Substitutions in a minibinder against DNA polymerase III subunit beta

The target is DNA polymerase III subunit beta from Desulfitobacterium, possibly just one domain of it: MKHEAAINEYKERLSHKLGDNLIVAKLFGSVARGTDTPESDIDILVLLEDVDERTRDEIVEATVDVNVEHDVVICPVVMTATEYKFPLFQETSFYQAIEREGIVL

The starting design is a helical minibinder of 78 residues: MSEKERLKRIYRKLFRKMRKIMKRIENGDDDDDILDDIDDILDALRKLSDHDRSKIVRPVFRFFRFKLLQLFLLKLQQ

A model of the two together, with the target as the first chain:
Amino acid sequence: MKHEAAINEYKERLSHKLGDNLIVAKLFGSVARGTDTPESDIDILVLLEDVDERTRDEIVEATVDVNVEHDVVICPVVMTATEYKFPLFQETSFYQAIEREGIVL
Amino acid sequence: MSEKERLKRIYRKLFRKMRKIMKRIENGDDDDDILDDIDDILDALRKLSDHDRSKIVRPVFRFFRFKLLQLFLLKLQQ
Repeated sequence: MKHEAAINEYKERLSHKLGDNLIVAKLFGSVARGTDTPESDIDILVLLEDVDERTRDEIVEATVDVNVEHDVVICPVVMTATEYKFPLFQETSFYQAIEREGIVL
Repeated sequence: MSEKERLKRIYRKLFRKMRKIMKRIENGDDDDDILDDIDDILDALRKLSDHDRSKIVRPVFRFFRFKLLQLFLLKLQQ
């Protein structure tokens, strides 16, 4: 499947560039639910130990490269573990959807 | 330059400009500086087809929309 190749390359690029800083990448949204169409965005949570300008640049580079080369629309959501555990964030529909339907990549 | 390389270049420019806007908002910078960055974004978008614009704008704007939510939640807890 076209999305599978793009998602695998994205995960590989993130793992290579971020190393131990990458806690987990999770697919969520319509692709994770199996309700996607060929035109659906690919929503990916990128959970990190720490986020700085270099880390953001590396995620942007991977996103740009894969989206253009594979003609897909990966939409990363970047969070630290601290942000993900924050009580107000855990009340949002984003958090609840990820916990309900997220697929570890 | 190939079409893919041109699209990547524009993509990177939009990410850079949006990051700069977010930093200016966070720092409380002057509105005129923010408006200038917005104008630069609009100029870059004008160079794209409607199809390419839609595919590039979505991940760029969603990337920063979520950052805005994170900053808002953080400030509410102070």

The binder's first helix lies along a target helix where Val60, Val64 and Val68 sit among acidic residues. Its third helix runs from the target's Asp41, Asp43 and Asp71, across a strand carrying Cys75 to Met79, to a hydrophobic patch around Leu88, Phe89 and Phe94. All structures and binding effects here are computed predictions, not measurements. Every substitution is in the binder, and each candidate is built from, and compared with, the best design so far.

We begin with p.Arg58Tyr in the third helix, where the arginine forms a salt bridge with the target's Asp41 and touches its Val73. The result is a loss of predicted affinity. Tyrosine still reaches Asp41 but leaves Val73, and its neutral ring cannot replace the charge pairing, which probably explains the drop.

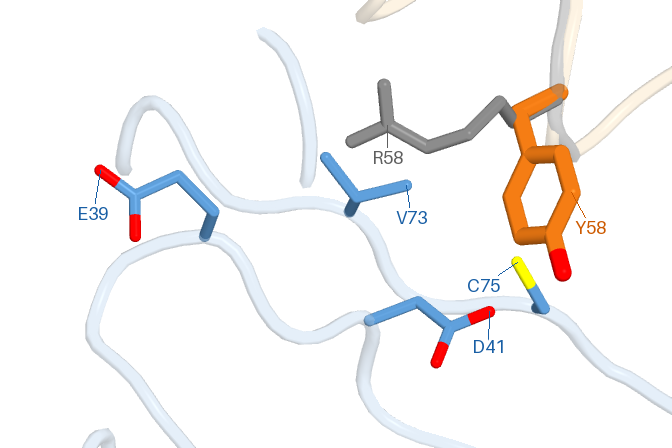
The p.Arg58Tyr site, with the old side chain in gray, the new one in orange, and target residues Glu39, Asp41, Val73 and Cys75 in blue. Throughout, dashed lines are the polar contacts of just the one model drawn; the discussion ignores those that don't recur across predictions.

Further along that helix, p.Arg65Gly removes a side chain that only grazes the target's Phe94. Against the baseline, it raises predicted affinity. Glycine makes no lasting contact with the target, so the contacts do not explain the gain. The substitution is carried forward.

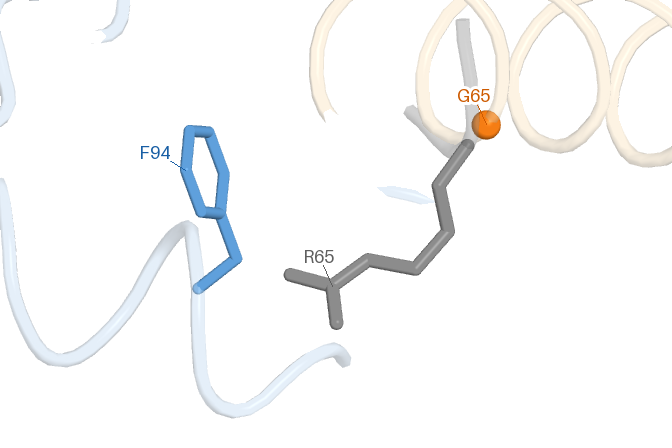
The p.Arg65Gly site beside target Phe94.

Next, p.Arg62Tyr comes with p.Phe66Val. The binder's Arg62 pairs with target Asp41 and Asp43 and rests on Cys75, while its Phe66 nestles against target Val77, Met79, Phe89 and Phe94. Once both are in the sequence, predicted affinity is lower. Tyrosine keeps only Cys75, and valine only Val77 and Phe94. Lost salt bridges, reduced hydrophobic coverage or both could be responsible.

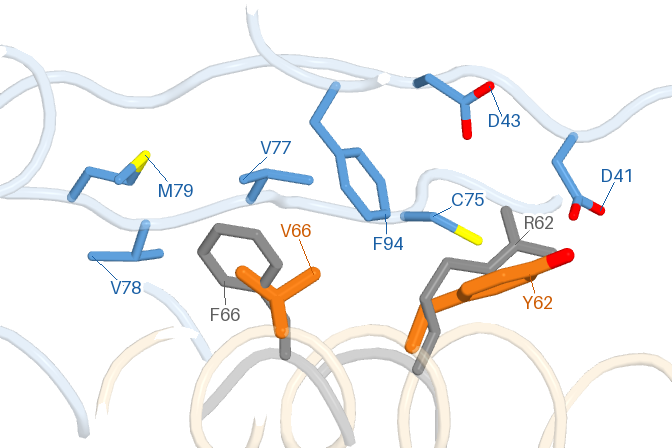
The p.Arg62Tyr and p.Phe66Val sites with target Asp41, Asp43, Cys75, Val77, Met79 and Phe94.

Another candidate combines p.Lys8Phe and p.Leu76Met. In the first helix, Lys8 lies over the target's Val64 and Val68 and forms salt bridges with its Asp65 and Glu69. The binder's Leu76 just brushes target Leu88. The modelled complex is likely much looser. The binder cannot be placed reliably, so new contacts are unknown, though losing the lysine's charge is a plausible cause.

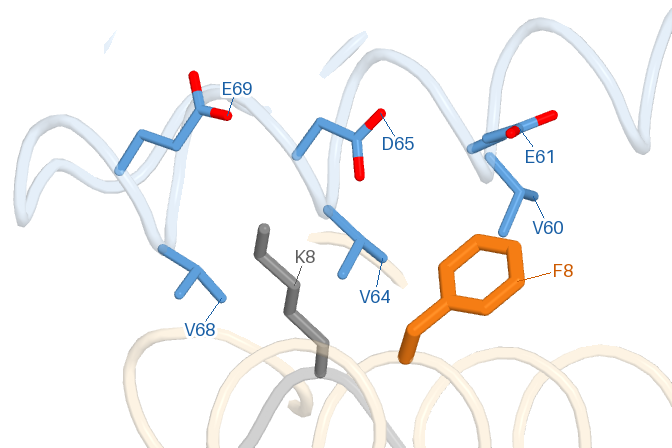
The p.Lys8Phe site near target Val64, Asp65, Val68 and Glu69.

With p.Arg62Asp and p.Gln77His, we change the partner of target Asp41 and Asp43 and a glutamine that touches target Phe86 and Leu88. My guess, from the prediction, is that the pair greatly weakens binding. Histidine retains Phe86, while aspartate puts a negative charge beside Asp41. Repulsion in place of attraction seems the likelier culprit.

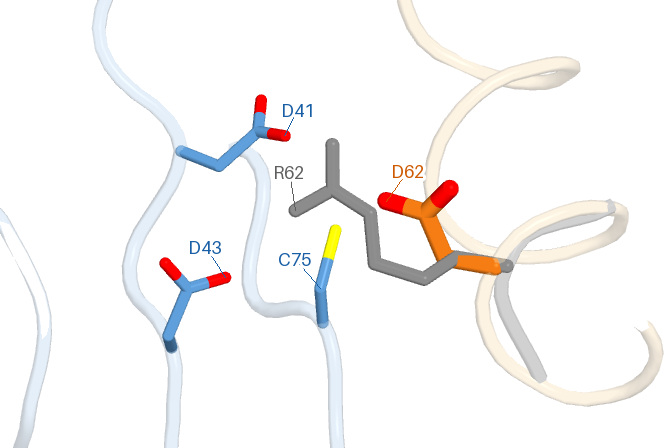
The p.Arg62Asp site with target Asp41, Asp43 and Cys75.

Now p.Tyr11Lys joins p.Pro59Val. The binder's Tyr11 covers target Val64 and Val68 and hydrogen-bonds to Asn67, and its Pro59 sits against target Val73 and Cys75. This variant loses predicted affinity. Lysine lets go of Asn67 and valine of Cys75, while the binder's Lys8 and Arg12 lose salt bridges to target Asp65 and Glu61, respectively. The first helix may be seated less well, but neither substitution can be singled out.

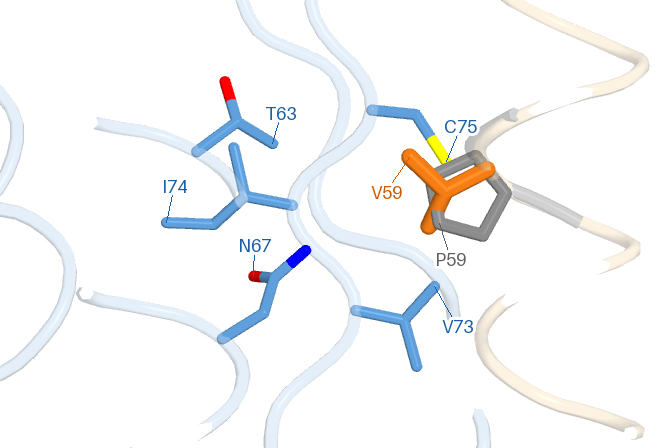
The p.Pro59Val site with target Asn67, Val73 and Cys75.

On its own, p.Gln77Ala trims the glutamine lying against target Phe86 and Leu88. It keeps predicted affinity near baseline and is not retained. Alanine still touches Phe86. The glutamine appears dispensable, which strengthens the suspicion that p.Arg62Asp caused the earlier large loss.

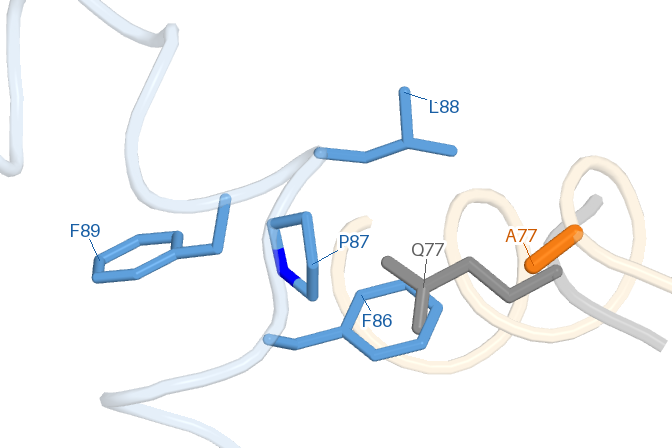
The p.Gln77Ala site with target Phe86, Leu88 and Phe89.

The pairing of p.Tyr11Phe and p.Arg58Asp alters the ring bonded to target Asn67 and the arginine paired with target Asp41. With both in place, predicted affinity is far lower. Phenylalanine keeps Val64 and Asn67 but loses the hydrogen bond and Val68, and aspartate faces Asp41 with a like charge. Repulsion probably contributes, although the ring change may too.

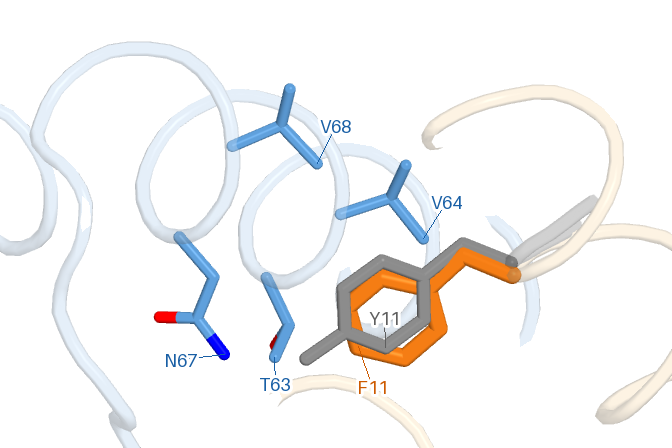
The p.Tyr11Phe site with target Val64, Asn67 and Val68.

The substitution p.Lys8Glu reverses the charge that pairs with target Asp65 and Glu69. The predicted complex is likely much looser than with the best design so far. Glutamate still lies over the target's Val64 and Val68, but the salt bridges are gone and it sits close to Asp65. With the hydrophobic contacts preserved, charge is the probable explanation.

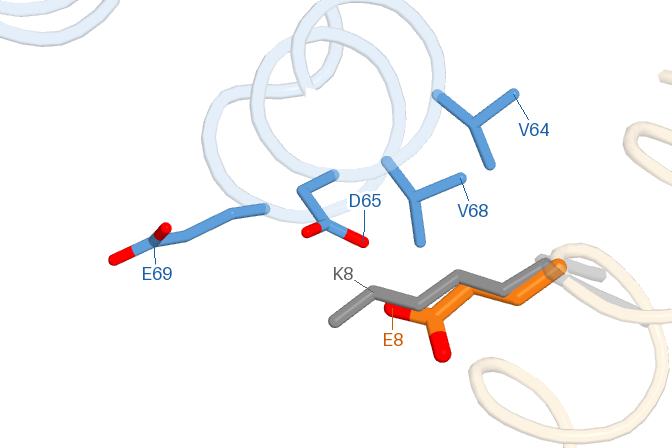
The p.Lys8Glu site with target Val64, Asp65, Val68 and Glu69.

Back in the third helix, p.Arg58Gln and p.Phe66Tyr replace the arginine at target Asp41 and the ring in the target's hydrophobic patch. I expect, from the model, that they weaken binding. Glutamine only skims Asp41, Val73 and Cys75, and tyrosine loses Met79 and Phe89. The cause is not isolated, but every replacement of binder Arg58 has now accompanied a predicted loss, suggesting its charge matters.

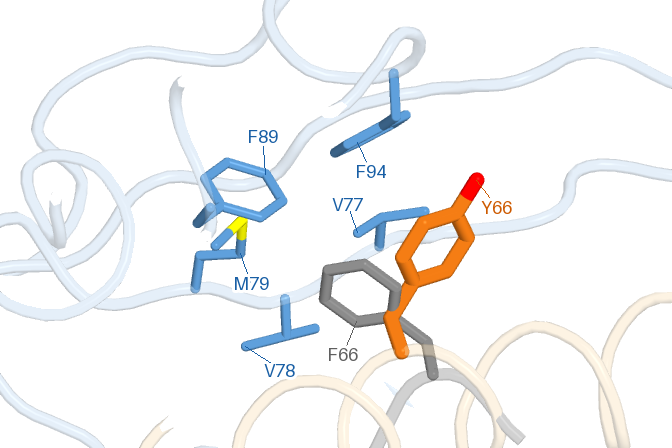
The p.Phe66Tyr site with target Val77, Met79, Phe89 and Phe94.

Taken alone, p.Phe66Met swaps the ring touching target Val77, Met79, Phe89 and Phe94 for a flexible hydrophobic chain. Predicted affinity is about level, and phenylalanine stays. Methionine keeps Val77 and Phe94, and the binder's Gln70 picks up Met79. Valine and tyrosine kept the same contacts here, so the accompanying arginine substitutions may account for those candidates' losses.

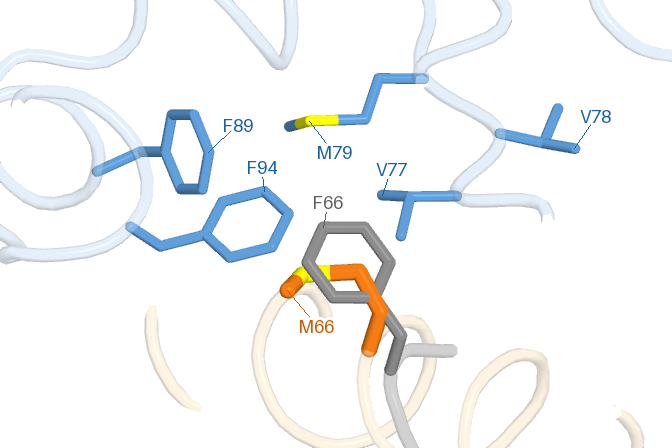
The p.Phe66Met site with target Val77, Met79, Phe89 and Phe94.

In the first helix, p.Tyr11Leu replaces the ring spanning target Val64, Asn67 and Val68. Relative to the best design so far, it sharply lowers predicted affinity. Leucine touches only Val64. Reach seems to matter more than hydrophobicity alone: lysine still covered both valines, and its candidate suffered less.

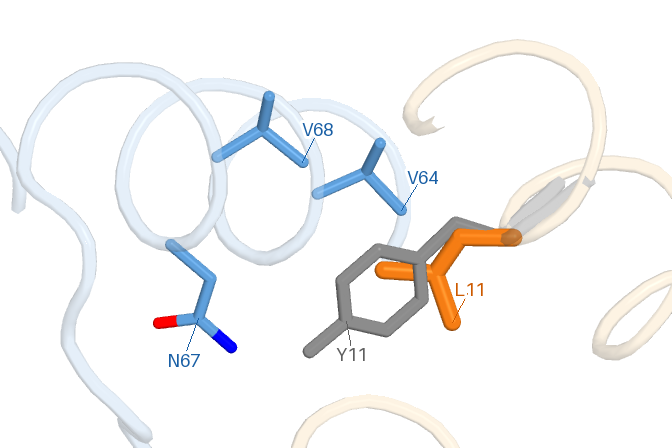
The p.Tyr11Leu site with target Val64, Asn67 and Val68.

Next door, p.Arg12Leu removes an arginine that touches target Val64 and forms salt bridges with Glu61 and Asp65. Once it is in the sequence, predicted affinity is essentially unchanged, so arginine remains. Leucine keeps only Val64. Not every salt bridge is worth much, perhaps because attraction can be offset by the cost of stripping water from the charges.

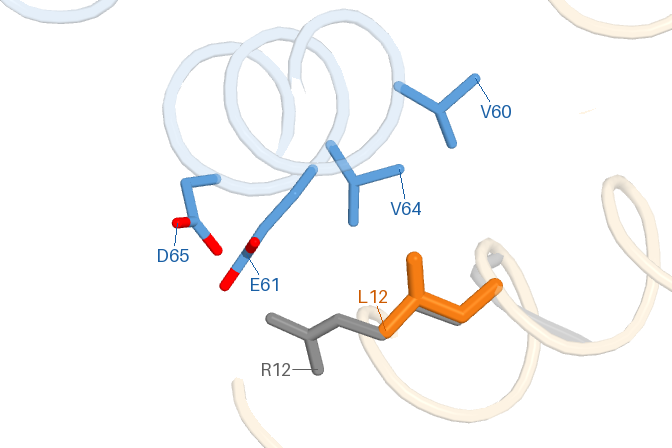
The p.Arg12Leu site with target Glu61, Val64 and Asp65.

The third helix then receives p.Pro59Ile and p.Gln70Met. The proline touches target Val73 and Cys75, and the glutamine hydrogen-bonds to target Glu83 and the backbone of Val78. The modelled complex is likely tighter, and both substitutions are carried forward. Isoleucine contacts the target's Asn67 and Val73, while methionine lies against its Met79, Glu83 and Phe89. Better hydrophobic fit or a more regular helix without proline could help, but the credit cannot be divided. The binder's Tyr11 also releases target Asn67, so that hydrogen bond appears nonessential.

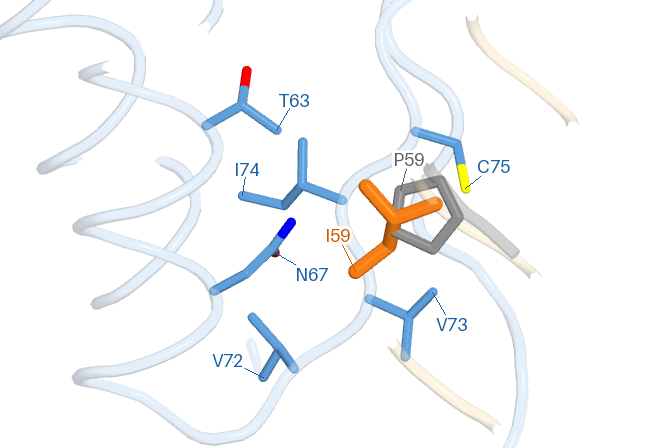
The p.Pro59Ile site with target Thr63, Asn67, Val73 and Cys75.

On this background, p.Lys8Val shortens the side chain that covers target Val64 and Val68 and pairs with Asp65 and Glu69. My guess from the computation is that it weakens binding. Valine keeps the hydrophobic contacts without the salt bridges. The penalty is milder than glutamate's, as expected if removing attraction costs less than turning it into repulsion.

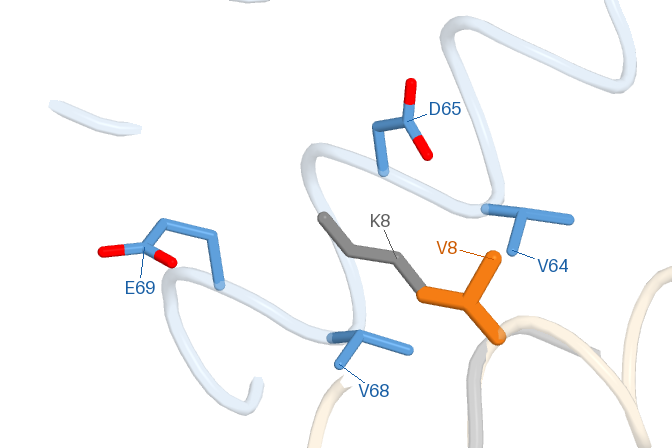
The p.Lys8Val site with target Val64, Asp65, Val68 and Glu69.

A further candidate has p.Lys67Arg and p.Leu76Met. The lysine sits near the like-charged target Arg56, and the leucine touches target Leu88. The variant shows parity in predicted affinity and is set aside. Arginine now touches Arg56 without relieving the charge mismatch, and methionine keeps Leu88. Methionine's apparent harmlessness points toward p.Lys8Phe as the problem in their earlier pairing.

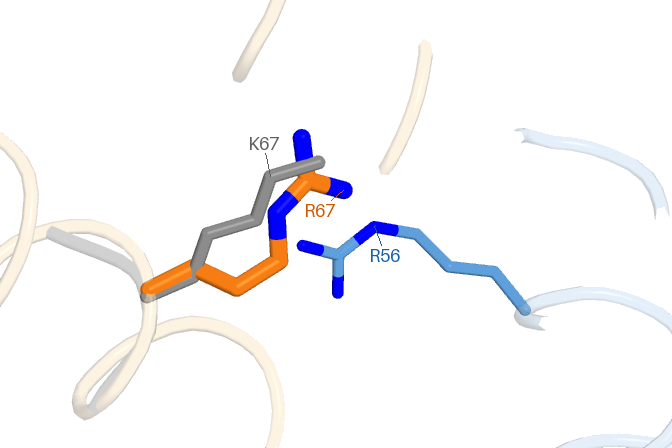
The p.Lys67Arg site beside target Arg56.

In p.Ile59Leu with p.Leu73Met, the isoleucine being replaced touches target Asn67 and Val73, and the leucine touches target Leu88 and Phe89. The pair holds predicted affinity around baseline and is not kept. The new leucine shifts to target Thr63 and Cys75, while methionine preserves the old contacts. Both positions seem to accept similar hydrophobic side chains.

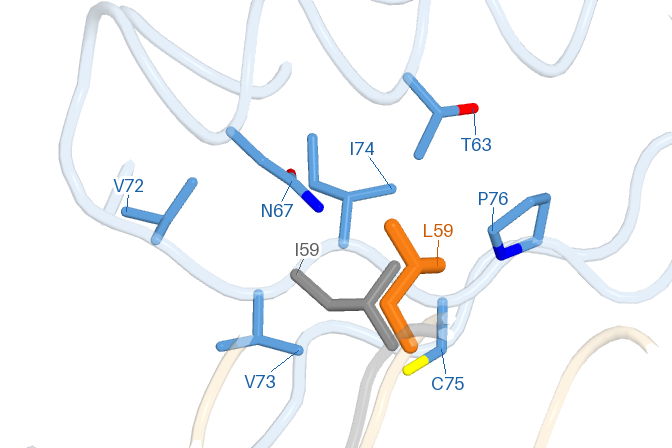
The p.Ile59Leu site with target Thr63, Asn67, Val73 and Cys75.

The best design overall carries p.Pro59Ile, p.Arg65Gly and p.Gln70Met. It is predicted to bind far better than the start, with a confidently modelled interface.

Its sequence is: MSEKERLKRIYRKLFRKMRKIMKRIENGDDDDDILDDIDDILDALRKLSDHDRSKIVRIVFRFFGFKLLMLFLLKLQQ

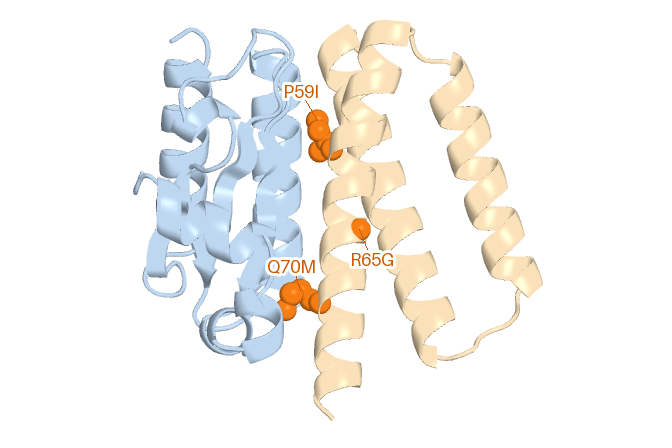
The final complex, with the target in pale blue, the binder in pale orange and side chains that differ from the start as orange spheres.

For this target, the predictions favor long, positively charged side chains at binder position 8, facing target Asp65 and Glu69, and at binder positions 58 and 62, facing the target's Asp41 and Asp43 region. They favor tyrosine at binder position 11, covering target Val64 and Val68. Along the third helix, they favor hydrophobic residues: isoleucine or leucine at 59 together with methionine at 70, phenylalanine or methionine at 66, and leucine or methionine at 73. Glycine is preferred to arginine at binder position 65 for unclear reasons, while 12 and 77 look tolerant. What they argue against is acidic or neutral side chains at binder positions 8, 58 and 62, and a shorter side chain such as leucine at 11.